# Designing a minibinder for a phage tail assembly chaperone

The target was a tail assembly chaperone from an unclassified Caudoviricetes virus, possibly just one domain of it.

Target sequence: MRKIVLGKTPKNFKRQVEVTLPDGEKTKIEISFIYRTRTELAKFFSDINAEIEDSVTGKQIESMADLTSVELDADVETLMQIMDGWNLSVDFNEANVRQFCDELPEASLDIVNNYFLGSRVLRTGN

Starting binder sequence: NKKEKKKIKKEAKELLKELKEKAKAFGLGSTVFWRIEMKLDDDDDDVDEKIIKLLEQRIKIYDEYLQ

This is the structural model for those sequences.
């Protein structure tokens, strides 16, 4: 029987995340996500929503190169705030996360959707 | 005004869907799509026409890239 112990929340939790490879095939990687309580998660959402106009709209975006630069920076920033590890053969750090996002252009969205799966599944399951 | 804000959110959701479909067709997906979606789904968040302009500009970039 599993015991419920209040006040002893984990630092992180692991999930198998399905990501889309560059050729369209899918694979699963194990990601260690930063645990946030319901209240901490709500604050994280609030902080991210406040940044949309400043971080995304404050730059002149006129080309695909501009758009890619802005989106890649945002993706790396977001993943570094929700992850603290993975089972890939390279170390988990910002430089390798940037390379990961650059080489697997659909993976960052797959990962963030998995992290917030409960609210996403309920809305998209309609 | 409440009615105007509701129309803006509806239009923005349709534009976001279009943007996500265009990006997915090229094998692209950004966490920015998730950020915008969460903001539009939050009934307590106000949005204005800036979000429409943002989404239209990004769609235009994808359209021009295809040219």
């Amino acid at each position: 029987m599993r015991k419920i112990v209040l006040g002893k929340t984990p630092k992180n939790f692991k999930r198998q995340v399905e990501v889309t490879l560059p050729d369209g095939e899918k694979t699963k990687i194990e990601i260690s996500f930063i645990y946030r309580t319901r209240t901490e998660l709500a604050k994280f959402f609030s902080d991210i929503n406040a940044e949309i106009e400043d971080s995304v709209t404050g730059k002149q975006i006129e080309s695909m190169a501009d758009l890619t630069s802005v989106e890649l920076d945002a993706d790396v920033e977001t993943l570094m705030q929700i992850m603290d590890g993975w089972n890939l053969s390279v170390d988990f750090n910002e430089a390798n996360v940037r390379q990961f996002c650059d080489e697997l252009p659909e993976a960052s969205l797959d990962i963030v959707n998995n992290y917030f799966l409960g609210s996403r599944v309920l809305r998209t399951g309609n | 005004n409440k009615k105007e804000k509701k129309k803006i959110k509806k239009e923005a959701k349709e534009l976001l869907k279009e943007l996500k479909e265009k990006a997915k067709a090229f094998g692209l997906g950004s966490t920015v799509f998730w950020r915008i979606e969460m903001k539009l789904d939050d009934d307590d968040d106000d949005v204005d026409e800036k979000i429409i302009k943002l989404l239209e500009q990004r769609i235009k970039i994808y359209d021009e890239y295809l040219q």

All structures and binding outcomes here are computational predictions, and none comes from an assay.

## The loop into helix 2 and its neighbours

The first trial changed the starting binder, the initial parent sequence, with Gly27Val, Leu28Phe and Asp45Ser. Leu28 rested on the target's Pro105, Gly27 grazed Pro105 and Glu106, and Asp45 brushed Asn49. The set appeared detrimental to predicted binding. Phe28 only skimmed Pro105, and the binder's Gly29 and Ser30 lost hydrogen bonds to the target's Ser108 and Asp75, suggesting that the extra bulk unseated the loop.

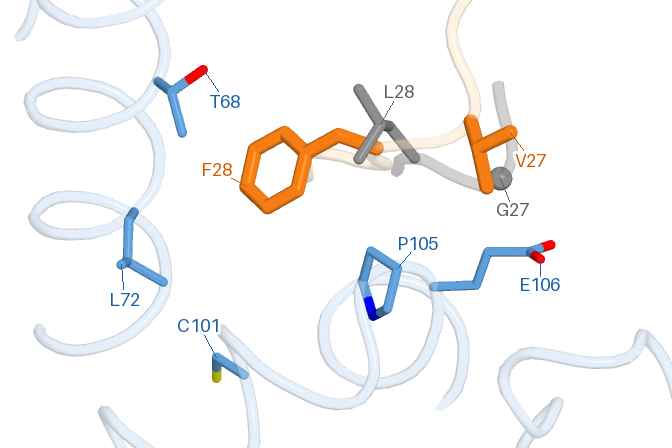
Leu28Phe and Gly27Val near the target's Pro105 and Glu106, with old side chains gray, new ones orange and target residues blue. Here and below, any dashes link polar atoms that lie close in one sampled model; the text follows the consensus of the predictions, so the two can differ.

The second trial paired Gly27Gln with Tyr62Asp, replacing a helix 3 ring that lay against the target's Met64 and Leu67. Predicted binding went down sharply, and the binder could not be placed reliably. A short carboxylate is a poor substitute on such a greasy patch, though the loop change may have contributed.

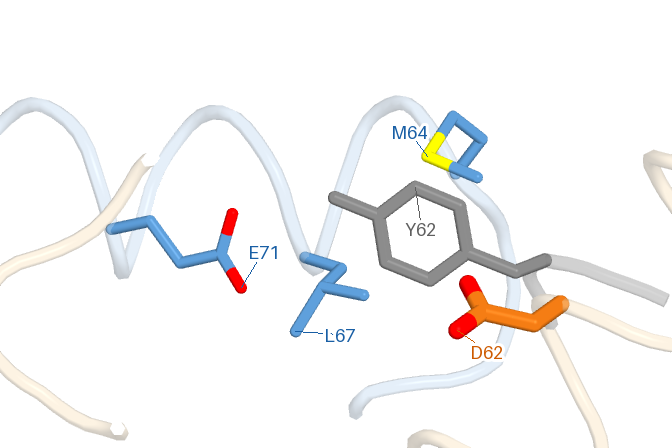
Tyr62Asp beside the target's Met64, Leu67 and Glu71.

Next came Ser30Val, Phe33Ile and Asp45Glu. Ser30 touched the target's Glu71 and hydrogen-bonded to Asp75, while Phe33 lightly met Glu71 and Leu109. With these changes, modelled binding weakened greatly. Val30 still reached Glu71 but had no hydroxyl for Asp75, and neighbouring Thr31 slipped off the target's Ser108 and Val112. The serine probably helped position the start of helix 2.

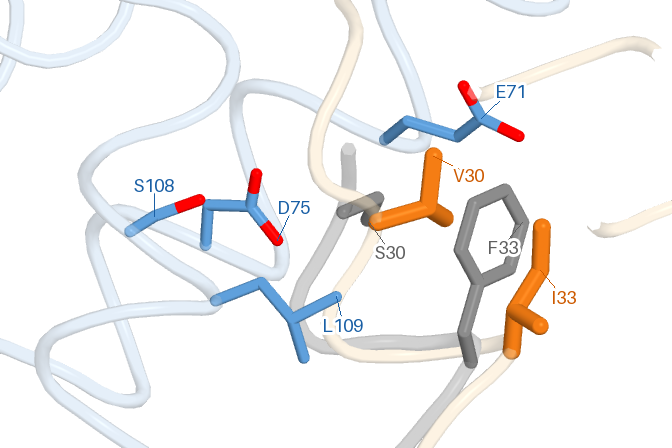
Ser30Val and Phe33Ile with the target's Glu71, Asp75, Ser108 and Leu109.

## Helix 2 and the adjoining surface

The fourth trial combined Leu28Tyr, Met38Glu, Asp48Leu and Lys50His. Leu28 sat on the target's Pro105 and Met38 on Phe45, while the other two had no lasting partner. For this variant, predicted binding deteriorated. Tyr28 kept Pro105, but Glu38 left Phe45 for a salt bridge with the target's Arg120. An exposed ion pair may have been poor compensation for hydrophobic packing.

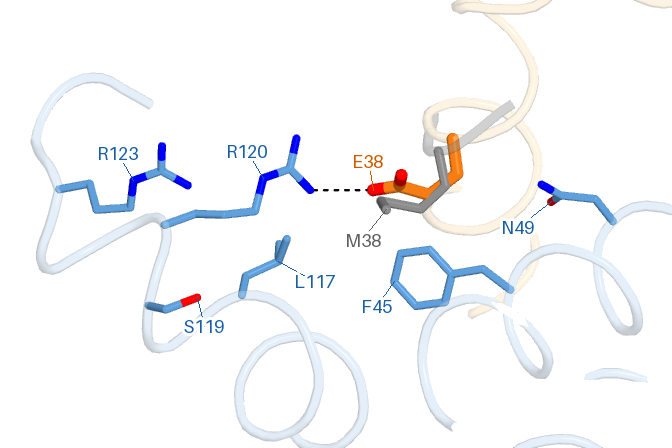
Met38Glu near the target's Phe45 and Arg120.

The fifth trial introduced Thr31Trp, Glu37Lys and Tyr65Asn. Thr31 hydrogen-bonded to the target's Asp75 and nestled among Thr78, Ser108 and Val112. Tyr65 leaned on the target's Met64, and Glu37 was free. This form was predicted to grip far less tightly, with no trustworthy docking arrangement. Tryptophan probably overfilled the threonine's niche, although losing the ring at 65 could also have mattered.

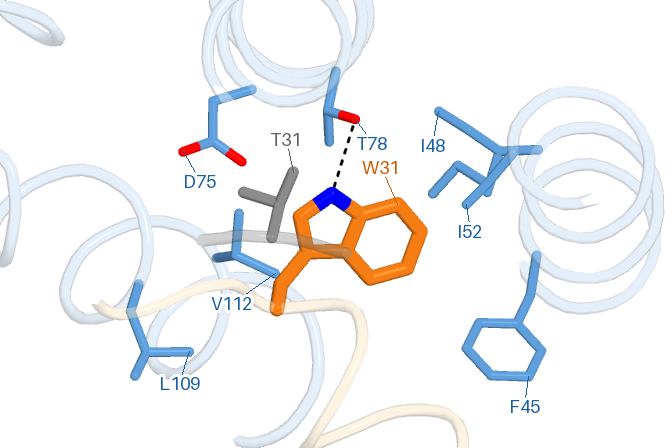
Thr31Trp among the target's Asp75, Thr78, Leu109 and Val112.

Arg35Tyr, Asp41Val, Asp45Ser and Arg58Val followed. Arg35 lay along the target's Ile48 and Ile52, with a salt bridge to Glu51 and a hydrogen bond to Thr78. Arg58 touched Leu67, and the aspartates made little or no contact. The set appeared roughly inconsequential for predicted binding and was not kept. Tyr35 gave up the salt bridge but added the target's Phe45 and Asn49, while the binder shifted and its loop let go of Pro105 and Ser108. Gains and losses plausibly cancelled.

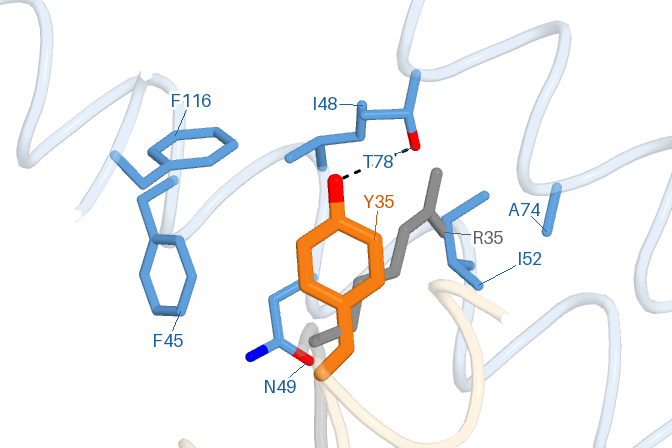
Arg35Tyr with the target's Phe45, Ile48, Asn49, Ile52 and Thr78.

The seventh trial made Trp34Phe, Lys39Tyr and Arg58Tyr. Trp34 spanned the target's Phe45, Ile48, Val112 and Phe116, Lys39 touched Ile52, and Arg58 touched Leu67. Predicted binding went up, and this became the parent sequence. Phe34 retained only Val112 and Phe116, but Tyr39 spread across the target's Asn49, Ile52 and Glu53, and Tyr58 covered its Ile61 as well as Leu67. The tyrosine rings likely buried more surface than the flexible, charged chains had, though no change was tested alone.

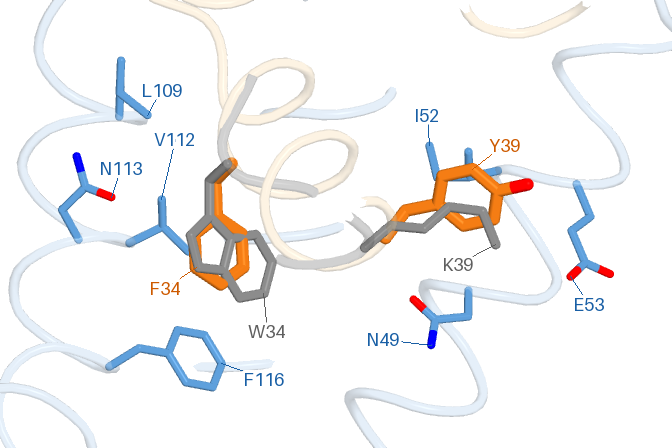
Trp34Phe and Lys39Tyr with the target's Asn49, Ile52, Glu53, Val112 and Phe116.

## Helix 3 and the aromatic contacts

The eighth trial applied Gly27His, Lys50Tyr and Tyr62His. In the new parent sequence, Gly27 still grazed the target's Pro105 and Glu106, Lys50 touched Val56, and Tyr62 supplemented its Met64 and Leu67 packing with a hydrogen bond to Glu71. With these changes, computed binding weakened severely. His62 held only Met64. His27 settled against Glu106, and the binder's Lys24 lost its salt bridge to that residue. Tyr50 bonded to the Val56 backbone, apparently too little to offset these losses.

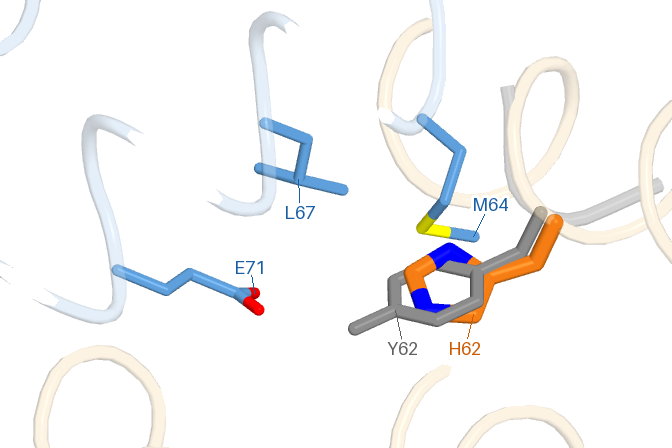
Tyr62His beside the target's Met64, Leu67 and Glu71.

The ninth trial restored two original residues, through Phe34Trp and Tyr58Arg, and added Met38Gln and Ile52Val. Phe34 sat on the target's Val112 and Phe116, Tyr58 on Ile61 and Leu67, and Met38 on Phe45 and Arg120. The binder's Ile52 had no regular partner. For this variant, modelled binding deteriorated. Trp34 reached further, to the target's Phe44, Phe45 and Ile48, but Arg58 lost Ile61 and Gln38 lost Arg120. Broader contact at 34 was apparently no guarantee of a better interface.

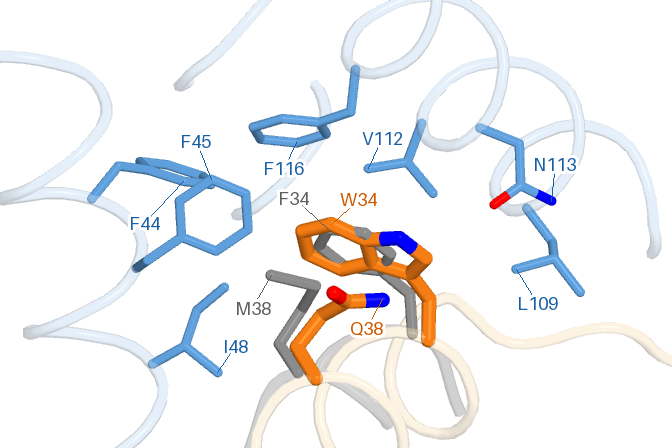
Phe34Trp and Met38Gln against the target's Phe44, Phe45, Ile48, Val112 and Phe116.

## The start of helix 2

The tenth trial joined Gly29Ser to Thr31Ala. Gly29 made a backbone-to-backbone hydrogen bond with the target's Pro105, and Thr31 bonded to Asp75 and Thr78 while touching Ser108 and Val112. This form was expected to grip much less tightly. Ser29 lay on the target's Leu109 without the Pro105 bond, and the binder's Lys24 parted from Glu106. Ala31 kept its backbone bond to Asp75 but lost those of the hydroxyl. The loop may need glycine's flexibility, though this trial could not separate the two changes.

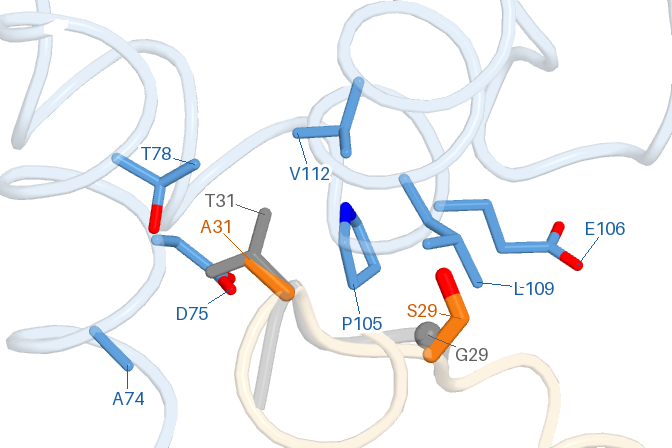
Thr31Ala and Gly29Ser near the target's Asp75, Thr78, Pro105 and Leu109.

Lys24Arg, Val32Arg and Lys50Arg came next. Lys24 paired with the target's Glu106, Val32 touched Glu71, and Lys50 touched Val56. The three arginines appeared strongly detrimental to predicted binding. Arg32 gained the target's Ser55, Val70 and Ala74, but the other two only skimmed their partners, and the Gly29 bond to Pro105 disappeared. Preserving the charge at 24 did not preserve the salt bridge, which may have loosened the loop.

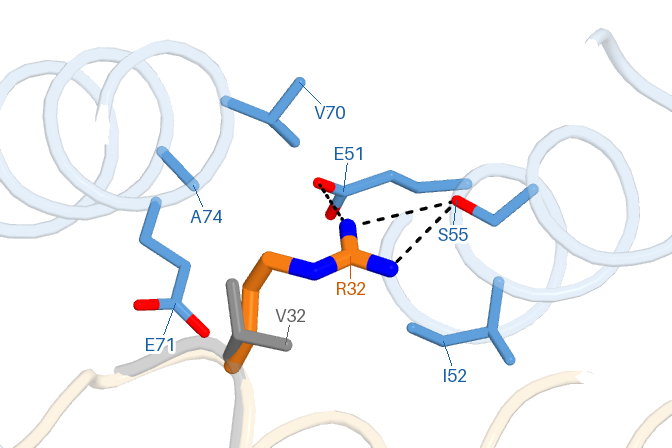
Val32Arg among the target's Ser55, Val70, Glu71 and Ala74.

## Along the helices and their flanking loop

The twelfth trial comprised Phe34Tyr, Met38Gln and Gln57Leu. Phe34 and Met38 lay on the target's Val112, Phe116, Phe45 and Arg120, while Gln57 hydrogen-bonded to the backbone of its Ile61. Predicted binding went down steeply. Tyr34 lost Phe116, Gln38 again kept only Phe45, and Leu57 could merely lean on Ile61. The changes probably mismatched both sites, putting polar groups by a hydrophobic patch and a hydrocarbon beside exposed backbone.

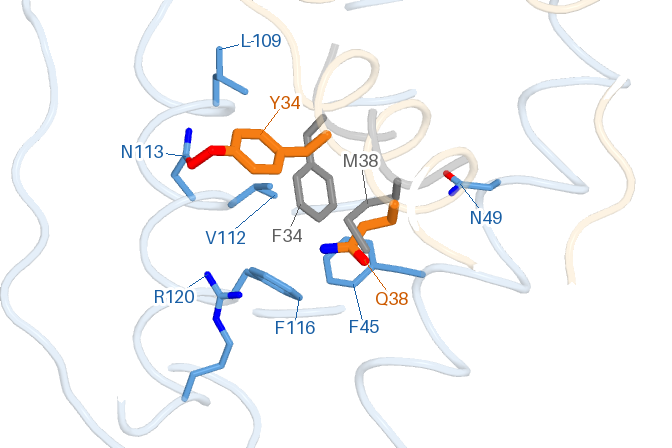
Phe34Tyr and Met38Gln near the target's Phe45, Val112, Phe116 and Arg120.

The thirteenth trial made Gly27Phe and Leu28Lys, where the loop met the target's Pro105 and Glu106. With this pair, predicted binding weakened drastically, leaving no dependable placement from which to read contacts. Every replacement of Gly27 had accompanied a decline, hinting that the turn needed glycine, although none was made alone.

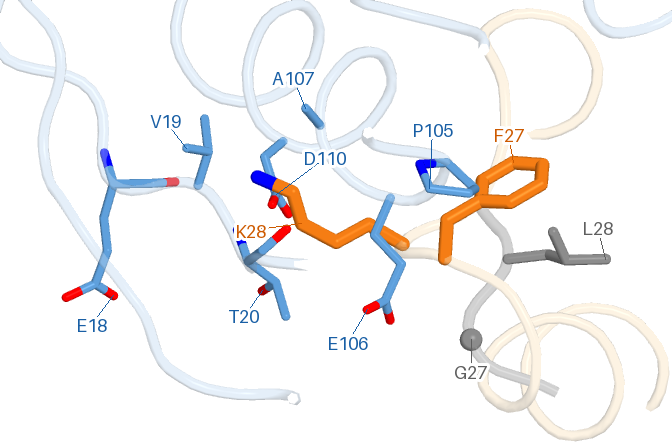
Leu28Lys and Gly27Phe, laid onto the parent sequence's pose, near the target's Pro105 and Glu106.

The fourteenth trial made two conservative changes, Arg35Lys and Gln57Asn. Arg35 lay over the target's Ile48 and Ile52 and bonded to Glu51, Thr78 and Gln81, while Gln57 bonded to the Ile61 backbone. For this variant, modelled binding improved, making it the parent sequence. Lys35 lost Gln81 but kept the rest and packed against Glu51 too. Asn57 held its backbone bond and added one to the target's Gln60, and the binder's Leu54 settled on Ser55 and Val56. The more compact side chains perhaps allowed a closer fit.

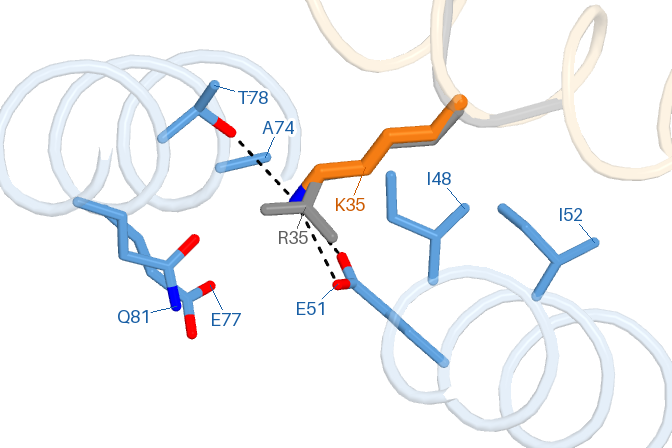
Arg35Lys with the target's Ile48, Glu51, Ile52, Thr78 and Gln81.

The fifteenth trial brought in Lys24Glu, Tyr39Met and Tyr65Lys. Lys24 paired with the target's Glu106, Tyr39 covered Asn49 and Ile52 and hydrogen-bonded to Glu53, and Tyr65 rested on Met64. This form was predicted to grip far less tightly, and its position was uncertain. Glu24 would probably repel Glu106, and two aromatic contacts were removed at the same time, so any of the three could have been responsible.

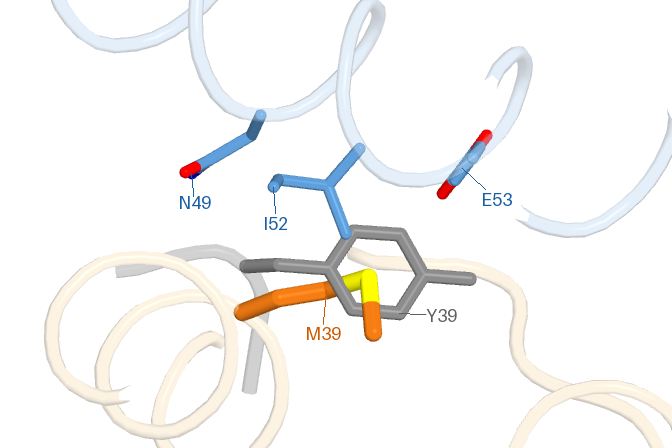
Tyr39Met beside the target's Asn49, Ile52 and Glu53.

The sixteenth trial combined Leu28Arg, Thr31Ala, Val32Leu and Lys60Arg. Leu28 sat on the target's Pro105, Thr31 in its niche by Asp75, and Val32 on Glu71, while Lys60 was unengaged. The set appeared beneficial to predicted binding and was kept. Arg28 swung over to hydrogen-bond with the target's Thr68 and form a salt bridge with Glu71, Leu32 added Ala74, and Arg60 made only glancing contacts. The backbone of Ala31 bonded to the target's Asp75 and Ser108, and that of Gly29 gained Ser108 and Leu109. Alanine may have let the loop sit closer. Its acceptance here also suggested that Gly29Ser had been the main problem in the tenth trial.

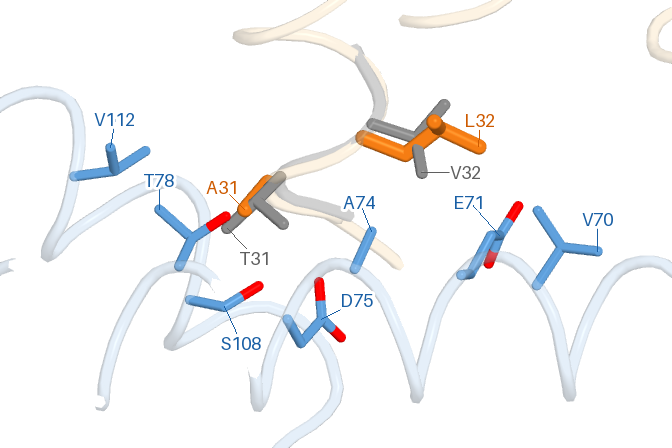
Thr31Ala and Val32Leu among the target's Glu71, Ala74, Asp75, Thr78 and Ser108.

## What this target wants from a binder

The best design carried the changes from the seventh, fourteenth and sixteenth trials. It had a confidently modelled interface and was predicted to bind far better than the starting binder.

Final binder sequence: NKKEKKKIKKEAKELLKELKEKAKAFGRGSALFFKIEMYLDDDDDDVDEKIIKLLENYIRIYDEYLQ

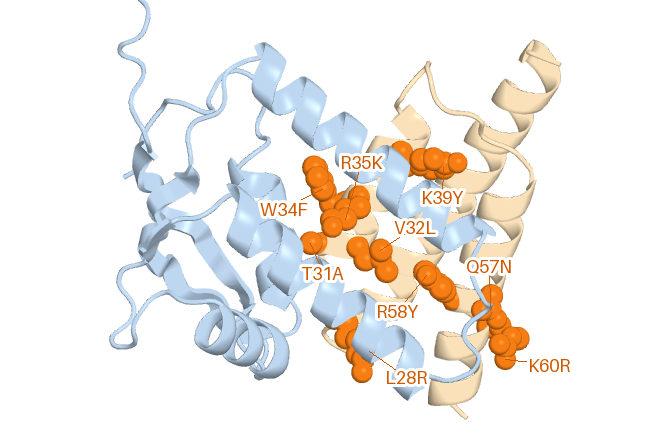
The final complex, with the target pale blue, the binder pale orange and side chains that differ from the start as orange spheres.

Since changes always came in groups, individual preferences remain inferences. The predictions favor a compact loop that presents its backbone to the target's Pro105, Ser108 and Leu109, with glycines at binder positions 27 and 29, serine at 30 for Asp75, and a small residue at 31. Around it, they favor Lys24 facing the target's Glu106, and Arg28 and Leu32 facing Glu71.

On helix 2, they favor hydrophobic Phe34 and Met38 against the target's Val112, Phe116 and Phe45. Lys35 offers both a hydrocarbon stem for Ile48 and Ile52 and a charge for Glu51 and Glu77, while Tyr39 covers Asn49, Ile52 and Glu53. On helix 3, they favor Asn57 for the target's Gln60 and nearby backbone, and Tyr58, Ile61, Tyr62 and Tyr65 over the target's Ile61, Met64 and Leu67.

The changes to avoid, on these predictions, are side chains at binder positions 27 and 29, bulk at 31, loss of Lys24 or the Ser30 hydroxyl, polar replacements at 34 and 38, and removal of the tyrosines at 62 and 65.